Reshaping a nanobody against a BrnT family toxin

The target was a bacterial toxin of the BrnT family. The site lay where a group of its strands met a helix, offering aromatic side chains with charged ones nearby.

The target sequence: MLIERLIWDTWNRDHIAQHDVTPEEVEQVISNEYVFFPSYKGRVVVIGLTDTGRALHITLATHGVETYYVVTARVADRKERAYYQKYKDEQQEVSV

The starting binder, a 124-residue nanobody: QVQLVESGGGLVQAGDSLTLSCAASGRTDNILDLGWFRQHPGKEREFVASINVIIDDTYYADSVKGRFTISRDDVKNMVYLQMNSLKPEDTAVYYCAARGYSPRLVEFGTFDYWGQGTQVTVSS

The two are predicted to dock like this:
Amino acid sequence: MLIERLIWDTWNRDHIAQHDVTPEEVEQVISNEYVFFPSYKGRVVVIGLTDTGRALHITLATHGVETYYVVTARVADRKERAYYQKYKDEQQEVSV
Amino acid sequence: QVQLVESGGGLVQAGDSLTLSCAASGRTDNILDLGWFRQHPGKEREFVASINVIIDDTYYADSVKGRFTISRDDVKNMVYLQMNSLKPEDTAVYYCAARGYSPRLVEFGTFDYWGQGTQVTVSS
Repeated sequence: MLIERLIWDTWNRDHIAQHDVTPEEVEQVISNEYVFFPSYKGRVVVIGLTDTGRALHITLATHGVETYYVVTARVADRKERAYYQKYKDEQQEVSV
Repeated sequence: QVQLVESGGGLVQAGDSLTLSCAASGRTDNILDLGWFRQHPGKEREFVASINVIIDDTYYADSVKGRFTISRDDVKNMVYLQMNSLKPEDTAVYYCAARGYSPRLVEFGTFDYWGQGTQVTVSS
């Protein structure tokens, strides 16, 4: 999966702030190694770590070629962190 | 490598309730989504409901929203479809389906494993 750009507006910045997540943290996750799976209505769930090792769940909506709107972001739970740990190295190896 | 077996289908009257069950076996540790589809006579399979096993989110087709409930039992590797307020239009073969892990992004609703189906017939 390739993400070139995230779309931000006042609504989604304020929405994720309710979960104590910043746009900078979301951008860090996308810049690091992450895992993903598709979701309903063309959305994608992304799970990964910030630069400080904070694990996030991010829901994206397709907004164009390699461009996604951030629908929500929150701290990942135990099952989501386990999914990340299980598959993070497999997605790296497949992309080469 | 995943086997799915449905049960609980049958003949009921309009307004009745029915619970479908699906037992998953084999390499179930890589399953990400479990769901139900149905196929009306002469039509293509259509999505009914699904549950993601990582985030526990549930999704429903508009035609069943508020009447059907999907649930699962992790310990038993079971997924259920509770169907309430059944209508003759719900008459179909119901299929259990599963999607496993993929290293690349695939479209939602792309399921890899399918059961043989169970007939549900709702008479007026």

Residues are numbered sequentially along each chain, without an antibody numbering scheme. All structures and outcomes here were model predictions, and experiments might tell a different story.

At the start, the binder's CDR1 loop met the target's helix, where binder Asp29 formed a salt bridge with target Lys86. CDR2 and CDR3 each reached both helix and strands. Every design was made from the running best and compared with it.

The first design, Tyr101→Pro in CDR3, was much less likely to bind, by the model. The tyrosine had rested against the target's Tyr83 and Tyr87, and with proline no reliable pose emerged. Proline lacks the broad aromatic ring and restricts the backbone, and either could have mattered.

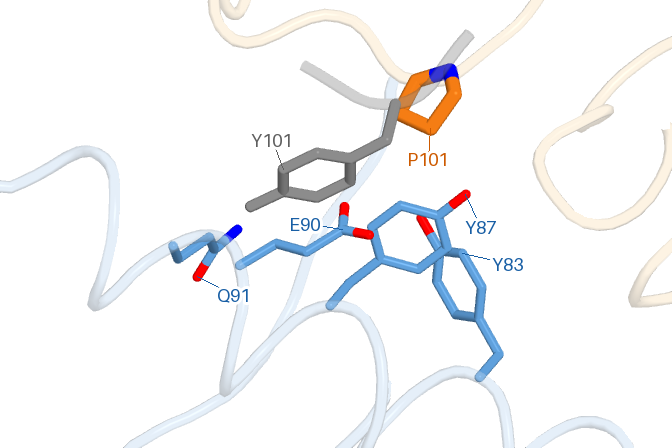
Tyr101→Pro beside target Tyr83, Tyr87, Glu90 and Gln91, with the old side chain gray, the new one orange and target residues blue. Each close-up shows one of several predicted models, with close polar atoms joined by dashes; the text goes by what most predictions agree on, which may be fewer bonds.

With Ile54→Leu in CDR2, predicted binding became far less likely. Isoleucine had nestled against the target's Phe37, Glu80 and Tyr83, whereas the leucine design could not be placed with confidence. The two are equally large but branch at different points, suggesting that shape mattered here.

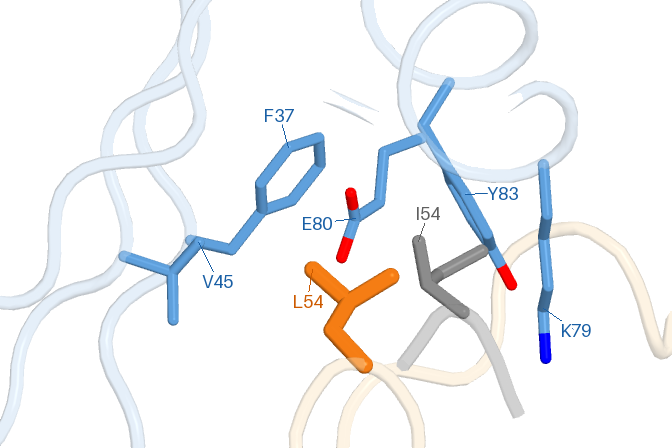
Ile54→Leu with target Phe37, Val45, Lys79, Glu80 and Tyr83.

Val53→Thr, also in CDR2, made binding more likely in the model and became the running best. Both residues hydrogen-bonded through the backbone to the target's Lys79. Elsewhere, binder Arg99 gained contact with target Pro38, and binder Ser102 a backbone hydrogen bond to target Gln91. Threonine resembles valine in shape but is polar, and its benefit may have been indirect.

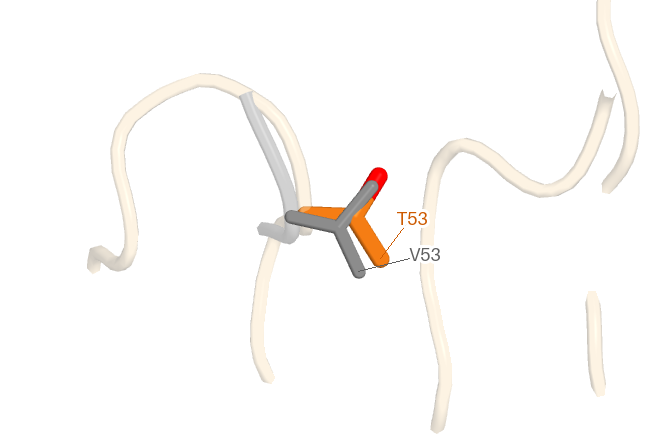
Val53→Thr, with no target residue close enough to draw.

Ser102→Gly in CDR3 sharply lowered the modelled likelihood of binding. The serine's backbone had bonded to the target's Gln91, and the variant had no dependable pose. Glycine can make the same bond, so its extra flexibility may have unsettled the loop.

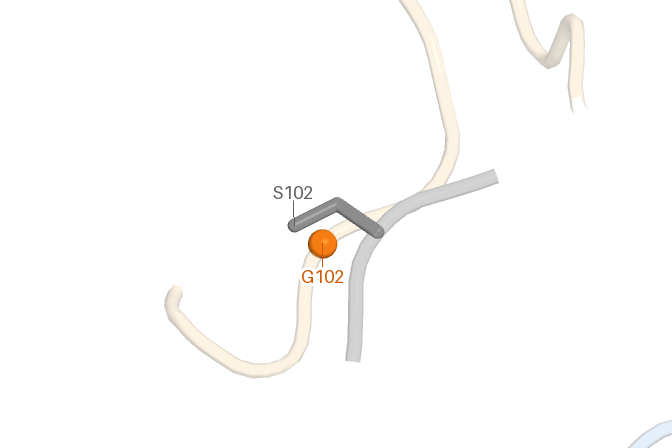
Ser102→Gly, with no target residue within drawing range.

The design carrying Leu32→Tyr in CDR1 was far less likely to bind, by the model. Leucine had leaned on the target's Tyr83, and tyrosine left the placement uncertain. Perhaps the larger, rigid ring did not fit that space.

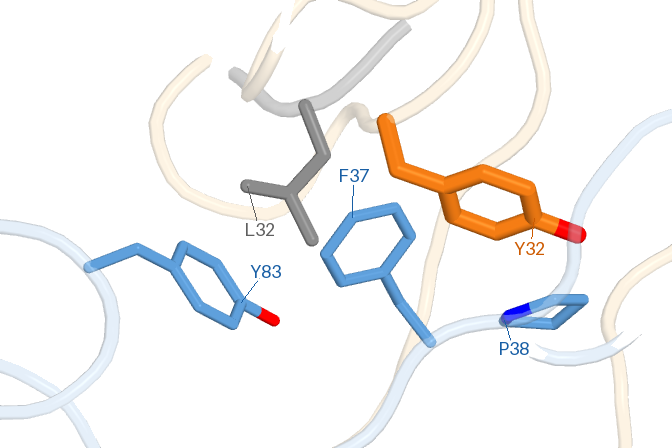
Leu32→Tyr near target Phe37, Pro38 and Tyr83.

After Gly109→Leu in CDR3, the model judged binding more likely, and the mutation was carried forward. Neither residue touched the target consistently, and binder Arg99 lost its packing against target Pro38. The contacts did not explain the gain, though replacing glycine might have steadied the loop.

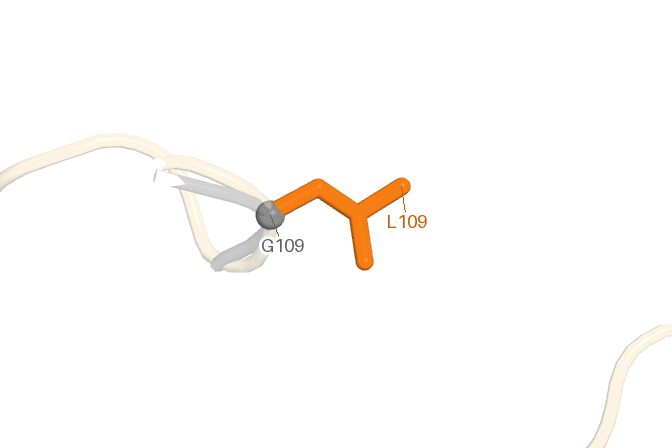
Gly109→Leu, with no target residue near enough to show.

Val106→Phe in CDR3 left the nanobody much less likely to bind in the prediction. Valine had only grazed the target's Pro38, yet phenylalanine yielded no convincing pose. Light contact, it seemed, did not guarantee room for a ring.

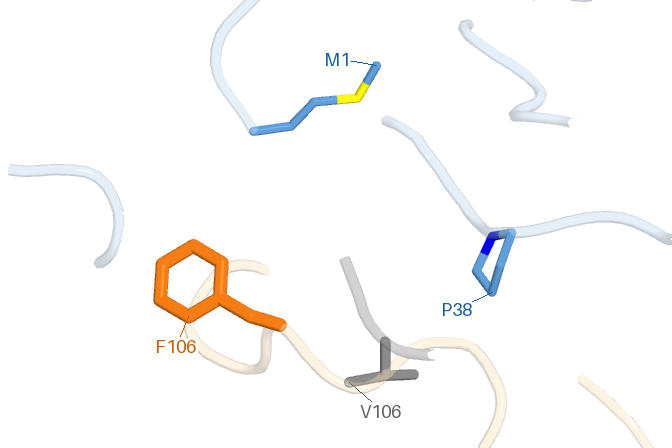
Val106→Phe, laid onto the earlier design's pose, near target Met1 and Pro38.

The next design combined Ile54→Val and Asp57→Glu in CDR2 with Arg99→Lys in CDR3. It was more likely to bind, by the model, and became the running best. Valine kept isoleucine's contacts with the target's Phe37, Glu80 and Tyr83. Both branch right beside the backbone, which may be why valine was tolerated where leucine was not. The longer Glu57 reached a hydrogen bond with target Ser39, where aspartate had made no lasting contact.

Meanwhile, Lys99 lacked even arginine's faint touch on target Pro38, and binder Leu32 gained packing against target Phe37. Since the mutations came together, none could be credited alone.

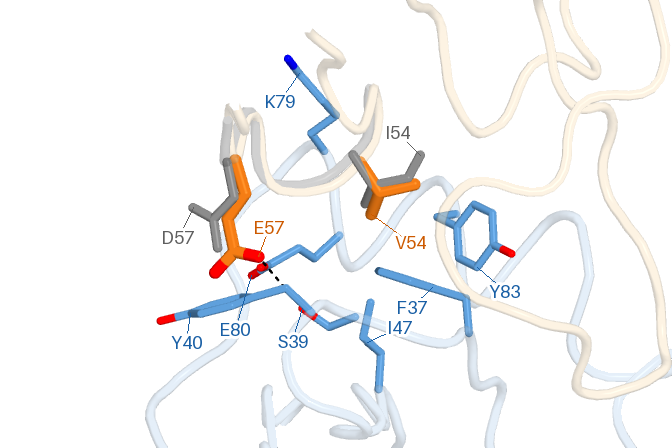
Ile54→Val and Asp57→Glu with target Phe37, Ser39, Tyr40, Ile47, Lys79, Glu80 and Tyr83.

For Tyr101→Trp, the computed likelihood of binding fell steeply. The tyrosine by now lay against the target's Tyr83, Tyr87, Glu90 and Gln91, but tryptophan merely brushed target Phe36 and Tyr83. Binder Ser102 lost its bond to target Gln91, and binder Leu105 left target Phe36 and Val44. Binder Pro103 and Val106 found new contacts, so the bulkier ring appeared to have displaced the loop.

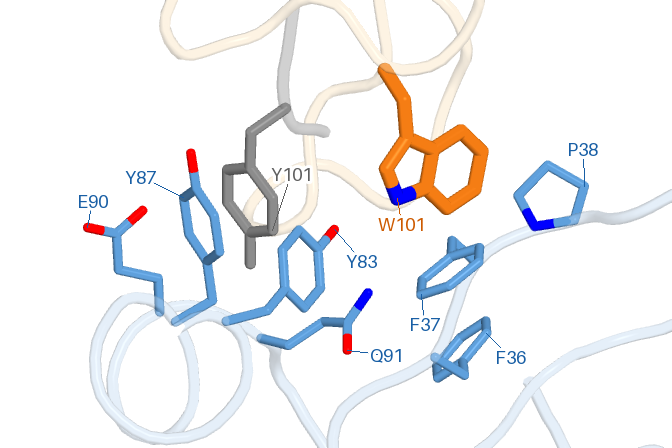
Tyr101→Trp among target Phe36, Phe37, Pro38, Tyr83, Tyr87, Glu90 and Gln91.

Glu57→Leu made binding far less likely, by the model. Leucine's side chain could not replace the hydrogen bond to the target's Ser39, and no trustworthy pose was found. Aspartate had held a pose without that bond, so the loss of polarity or charge may also have counted.

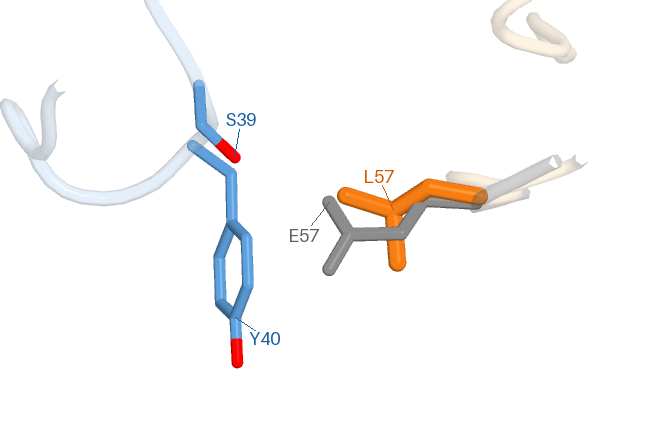
Glu57→Leu, superimposed on the earlier design's pose, beside target Ser39 and Tyr40.

Tyr101→Pro, tried on the current running best, was again predicted to be much less likely to bind. The tyrosine's contacts with the target's Tyr83, Tyr87, Glu90 and Gln91 gave way to an unresolved pose. The intervening mutations had not made the ring dispensable.

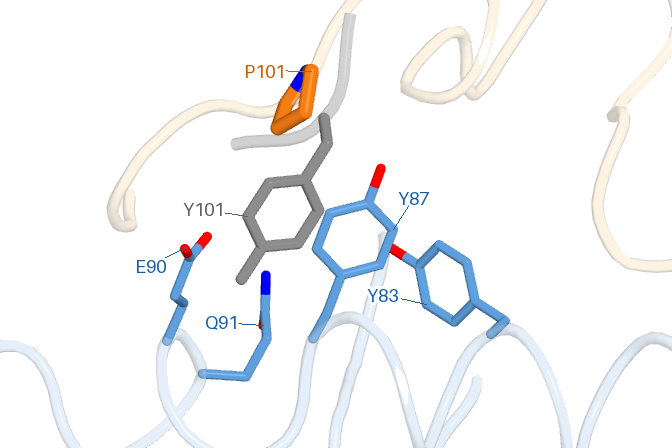
Tyr101→Pro, laid onto the earlier design's pose, with target Tyr83, Tyr87, Glu90 and Gln91.

With Tyr59→Phe in CDR2, the nanobody was less likely to bind, by the model. Both rings lay against the target's Tyr40. The mutation removed only a hydroxyl, and the starting design's hydrogen bond from this residue to target Ser39 was already absent, so the contacts left the decline unexplained.

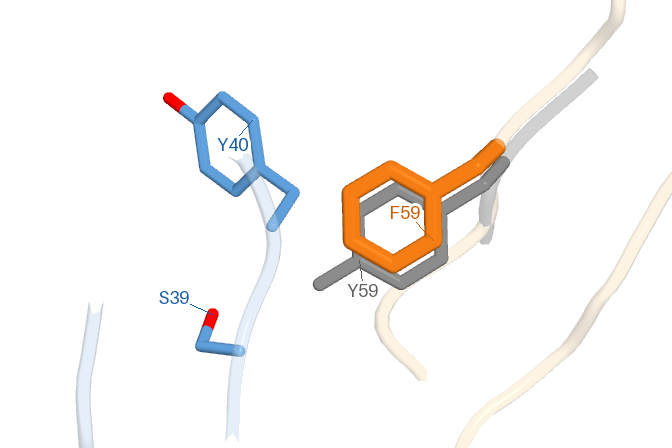
Tyr59→Phe next to target Ser39 and Tyr40.

Together, Ile55→Leu in CDR2 and Tyr101→Pro and Val106→Thr in CDR3 made modelled binding far less likely. Ile55 had pressed against the target's Phe37 and Glu80, Tyr101 against its helix, and Val106 lightly against its Pro38. The variant had no secure pose. Because the proline alone had been so damaging, little could be learned about the other mutations.

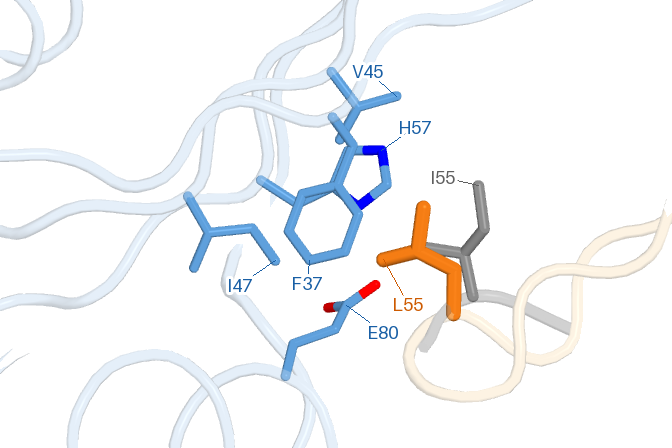
Ile55→Leu with target Phe37, Val45, Ile47, His57 and Glu80.

Glu107→Asp in CDR3 reduced the predicted likelihood of binding. Either acid only skimmed the target's Pro38, but binder Glu57 lost its hydrogen bond to target Ser39. Shortening this side chain may have subtly shifted how the nanobody sat.

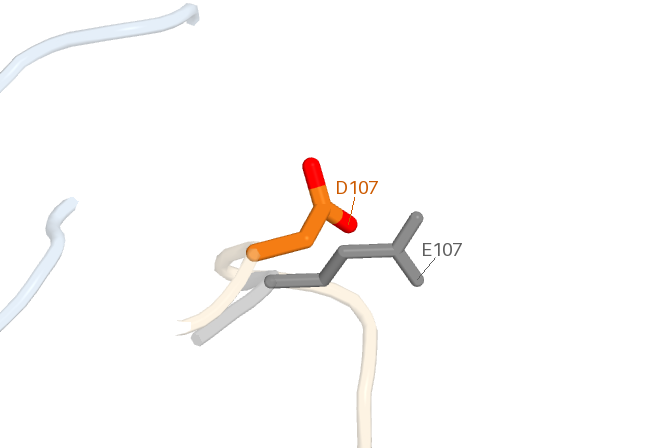
Glu107→Asp, with no target residue close enough to draw.

The Tyr101→Ile design was much less likely to bind, by the model. Isoleucine still met the target's Tyr83 and Tyr87, but not its Glu90 or Gln91. Taken with proline and tryptophan, this suggested that the position needed tyrosine's particular reach and shape, beyond a merely hydrophobic surface.

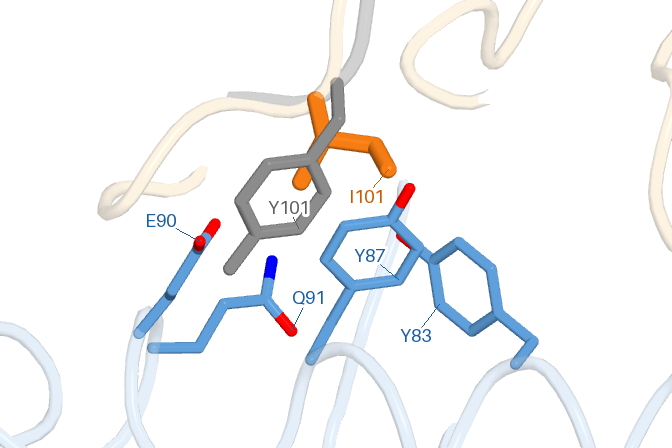
Tyr101→Ile against target Tyr83, Tyr87, Glu90 and Gln91.

Binding became far less likely in the model with Ser102→Tyr. The backbone hydrogen bond to the target's Gln91 dwindled to a glancing contact. Binder Tyr101 also lost target Glu90, and binder Leu105 lost target Val44. Serine may have suited the loop by being compact without glycine's flexibility.

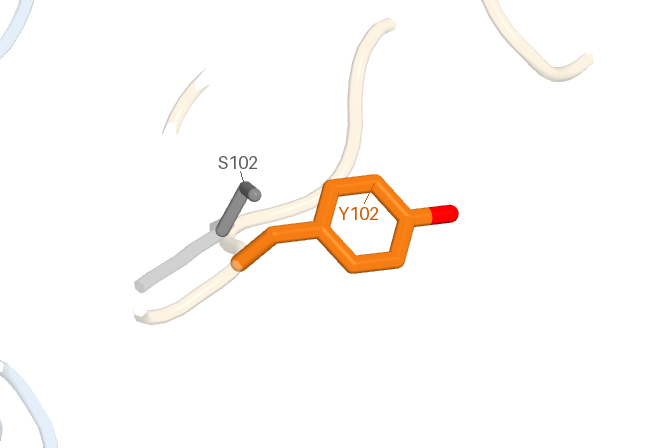
Ser102→Tyr, with no target residue within drawing range.

Leu105→Arg in CDR3 was less likely to bind, by the model. Leucine had covered the target's Phe36, Phe37, Pro38 and Val44, while arginine scarcely reached target Phe36. Binder Glu57 and Tyr101 gained bonds to the target's backbone, but binder Asp29 and Asn30 lost hydrogen bonds to target Lys86 and Tyr87, respectively. A charged side chain was probably a poor match for this oily patch.

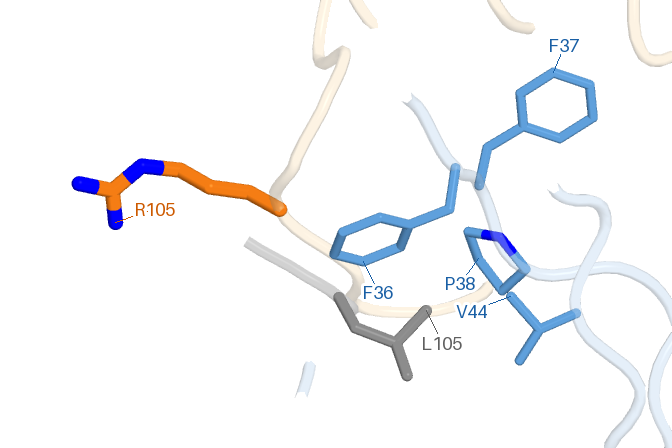
Leu105→Arg by target Phe36, Phe37, Pro38 and Val44.

Asn52→Ser in CDR2 brought a large drop in the predicted likelihood of binding. Asparagine had only a marginal contact with the target's Phe37, yet the serine design found no settled pose. That contact hardly explained the loss, and the asparagine may have supported its own loop.

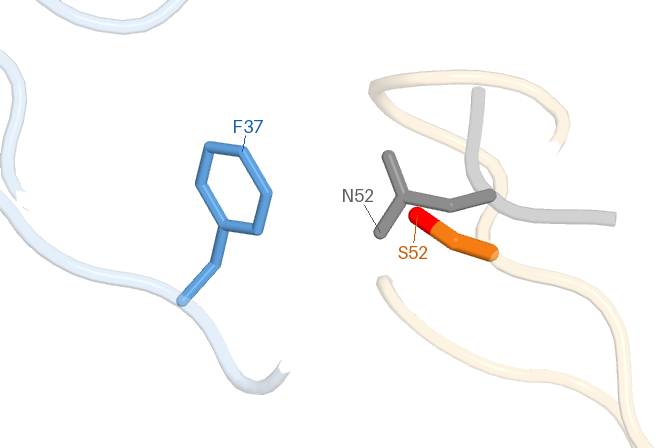
Asn52→Ser near target Phe37.

Tyr59→Ile was about as likely to bind as the running best, by the model, and was not kept. Isoleucine preserved the packing against the target's Tyr40, whose backbone gained a hydrogen bond from binder Glu57. An aromatic ring thus seemed unnecessary here, though why isoleucine fared better than phenylalanine remained unclear.

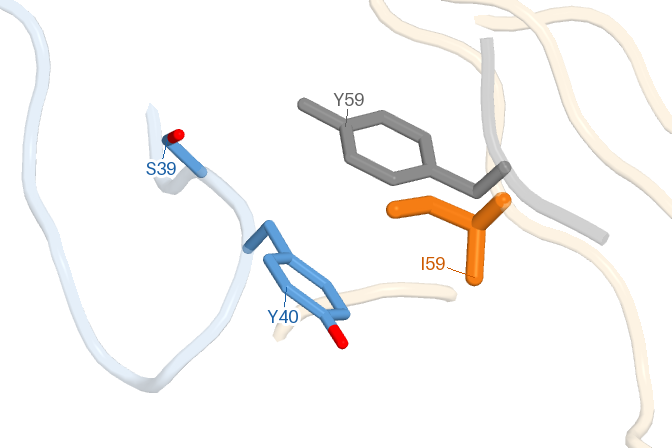
Tyr59→Ile next to target Ser39 and Tyr40.

The best design overall carried Val53→Thr, Ile54→Val, Asp57→Glu, Arg99→Lys and Gly109→Leu. By the model, it was far more likely to bind than the starting nanobody, and its interface was predicted with confidence.

Its sequence: QVQLVESGGGLVQAGDSLTLSCAASGRTDNILDLGWFRQHPGKEREFVASINTVIDETYYADSVKGRFTISRDDVKNMVYLQMNSLKPEDTAVYYCAAKGYSPRLVEFLTFDYWGQGTQVTVSS

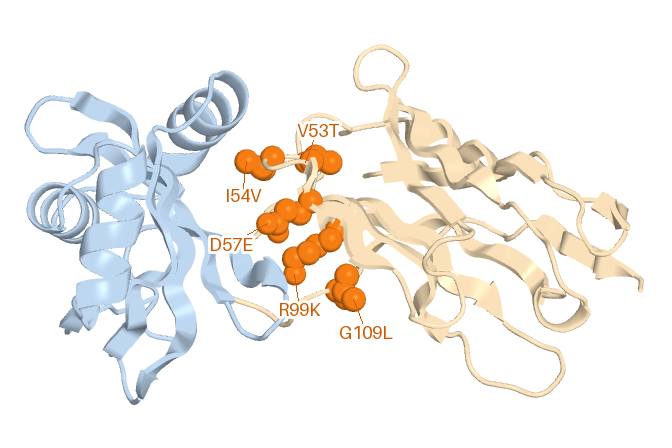
The whole final complex, with the target pale blue, the binder pale orange and side chains that differ from the start as orange spheres.

What, then, did this target want? Along its helix, the predictions favored tyrosine at binder position 101, supported by serine at 102. On its strands, they favored a hydrophobic leucine at 105 and an acidic side chain at 57, where glutamate reached target Ser39. Between helix and strands, they favored leucine at 32 and valine or isoleucine at 54, both against target Phe37 and Tyr83. Binder position 59 could meet target Tyr40 with tyrosine or isoleucine.

Binder Ile55 and Phe108 added packing, while binder Asp29 and Asp56 formed salt bridges with target Lys86 and Lys79, though none was tested alone. Threonine at 53 and leucine at 109 appeared to help indirectly.

The predictions argued against larger rings at binder positions 32, 101, 102 and 106, proline or isoleucine at 101, glycine at 102, arginine at 105, leucine at 54 or 57, and phenylalanine at 59. They also argued against shortening binder Asn52 or Glu107, little as those residues touched the target.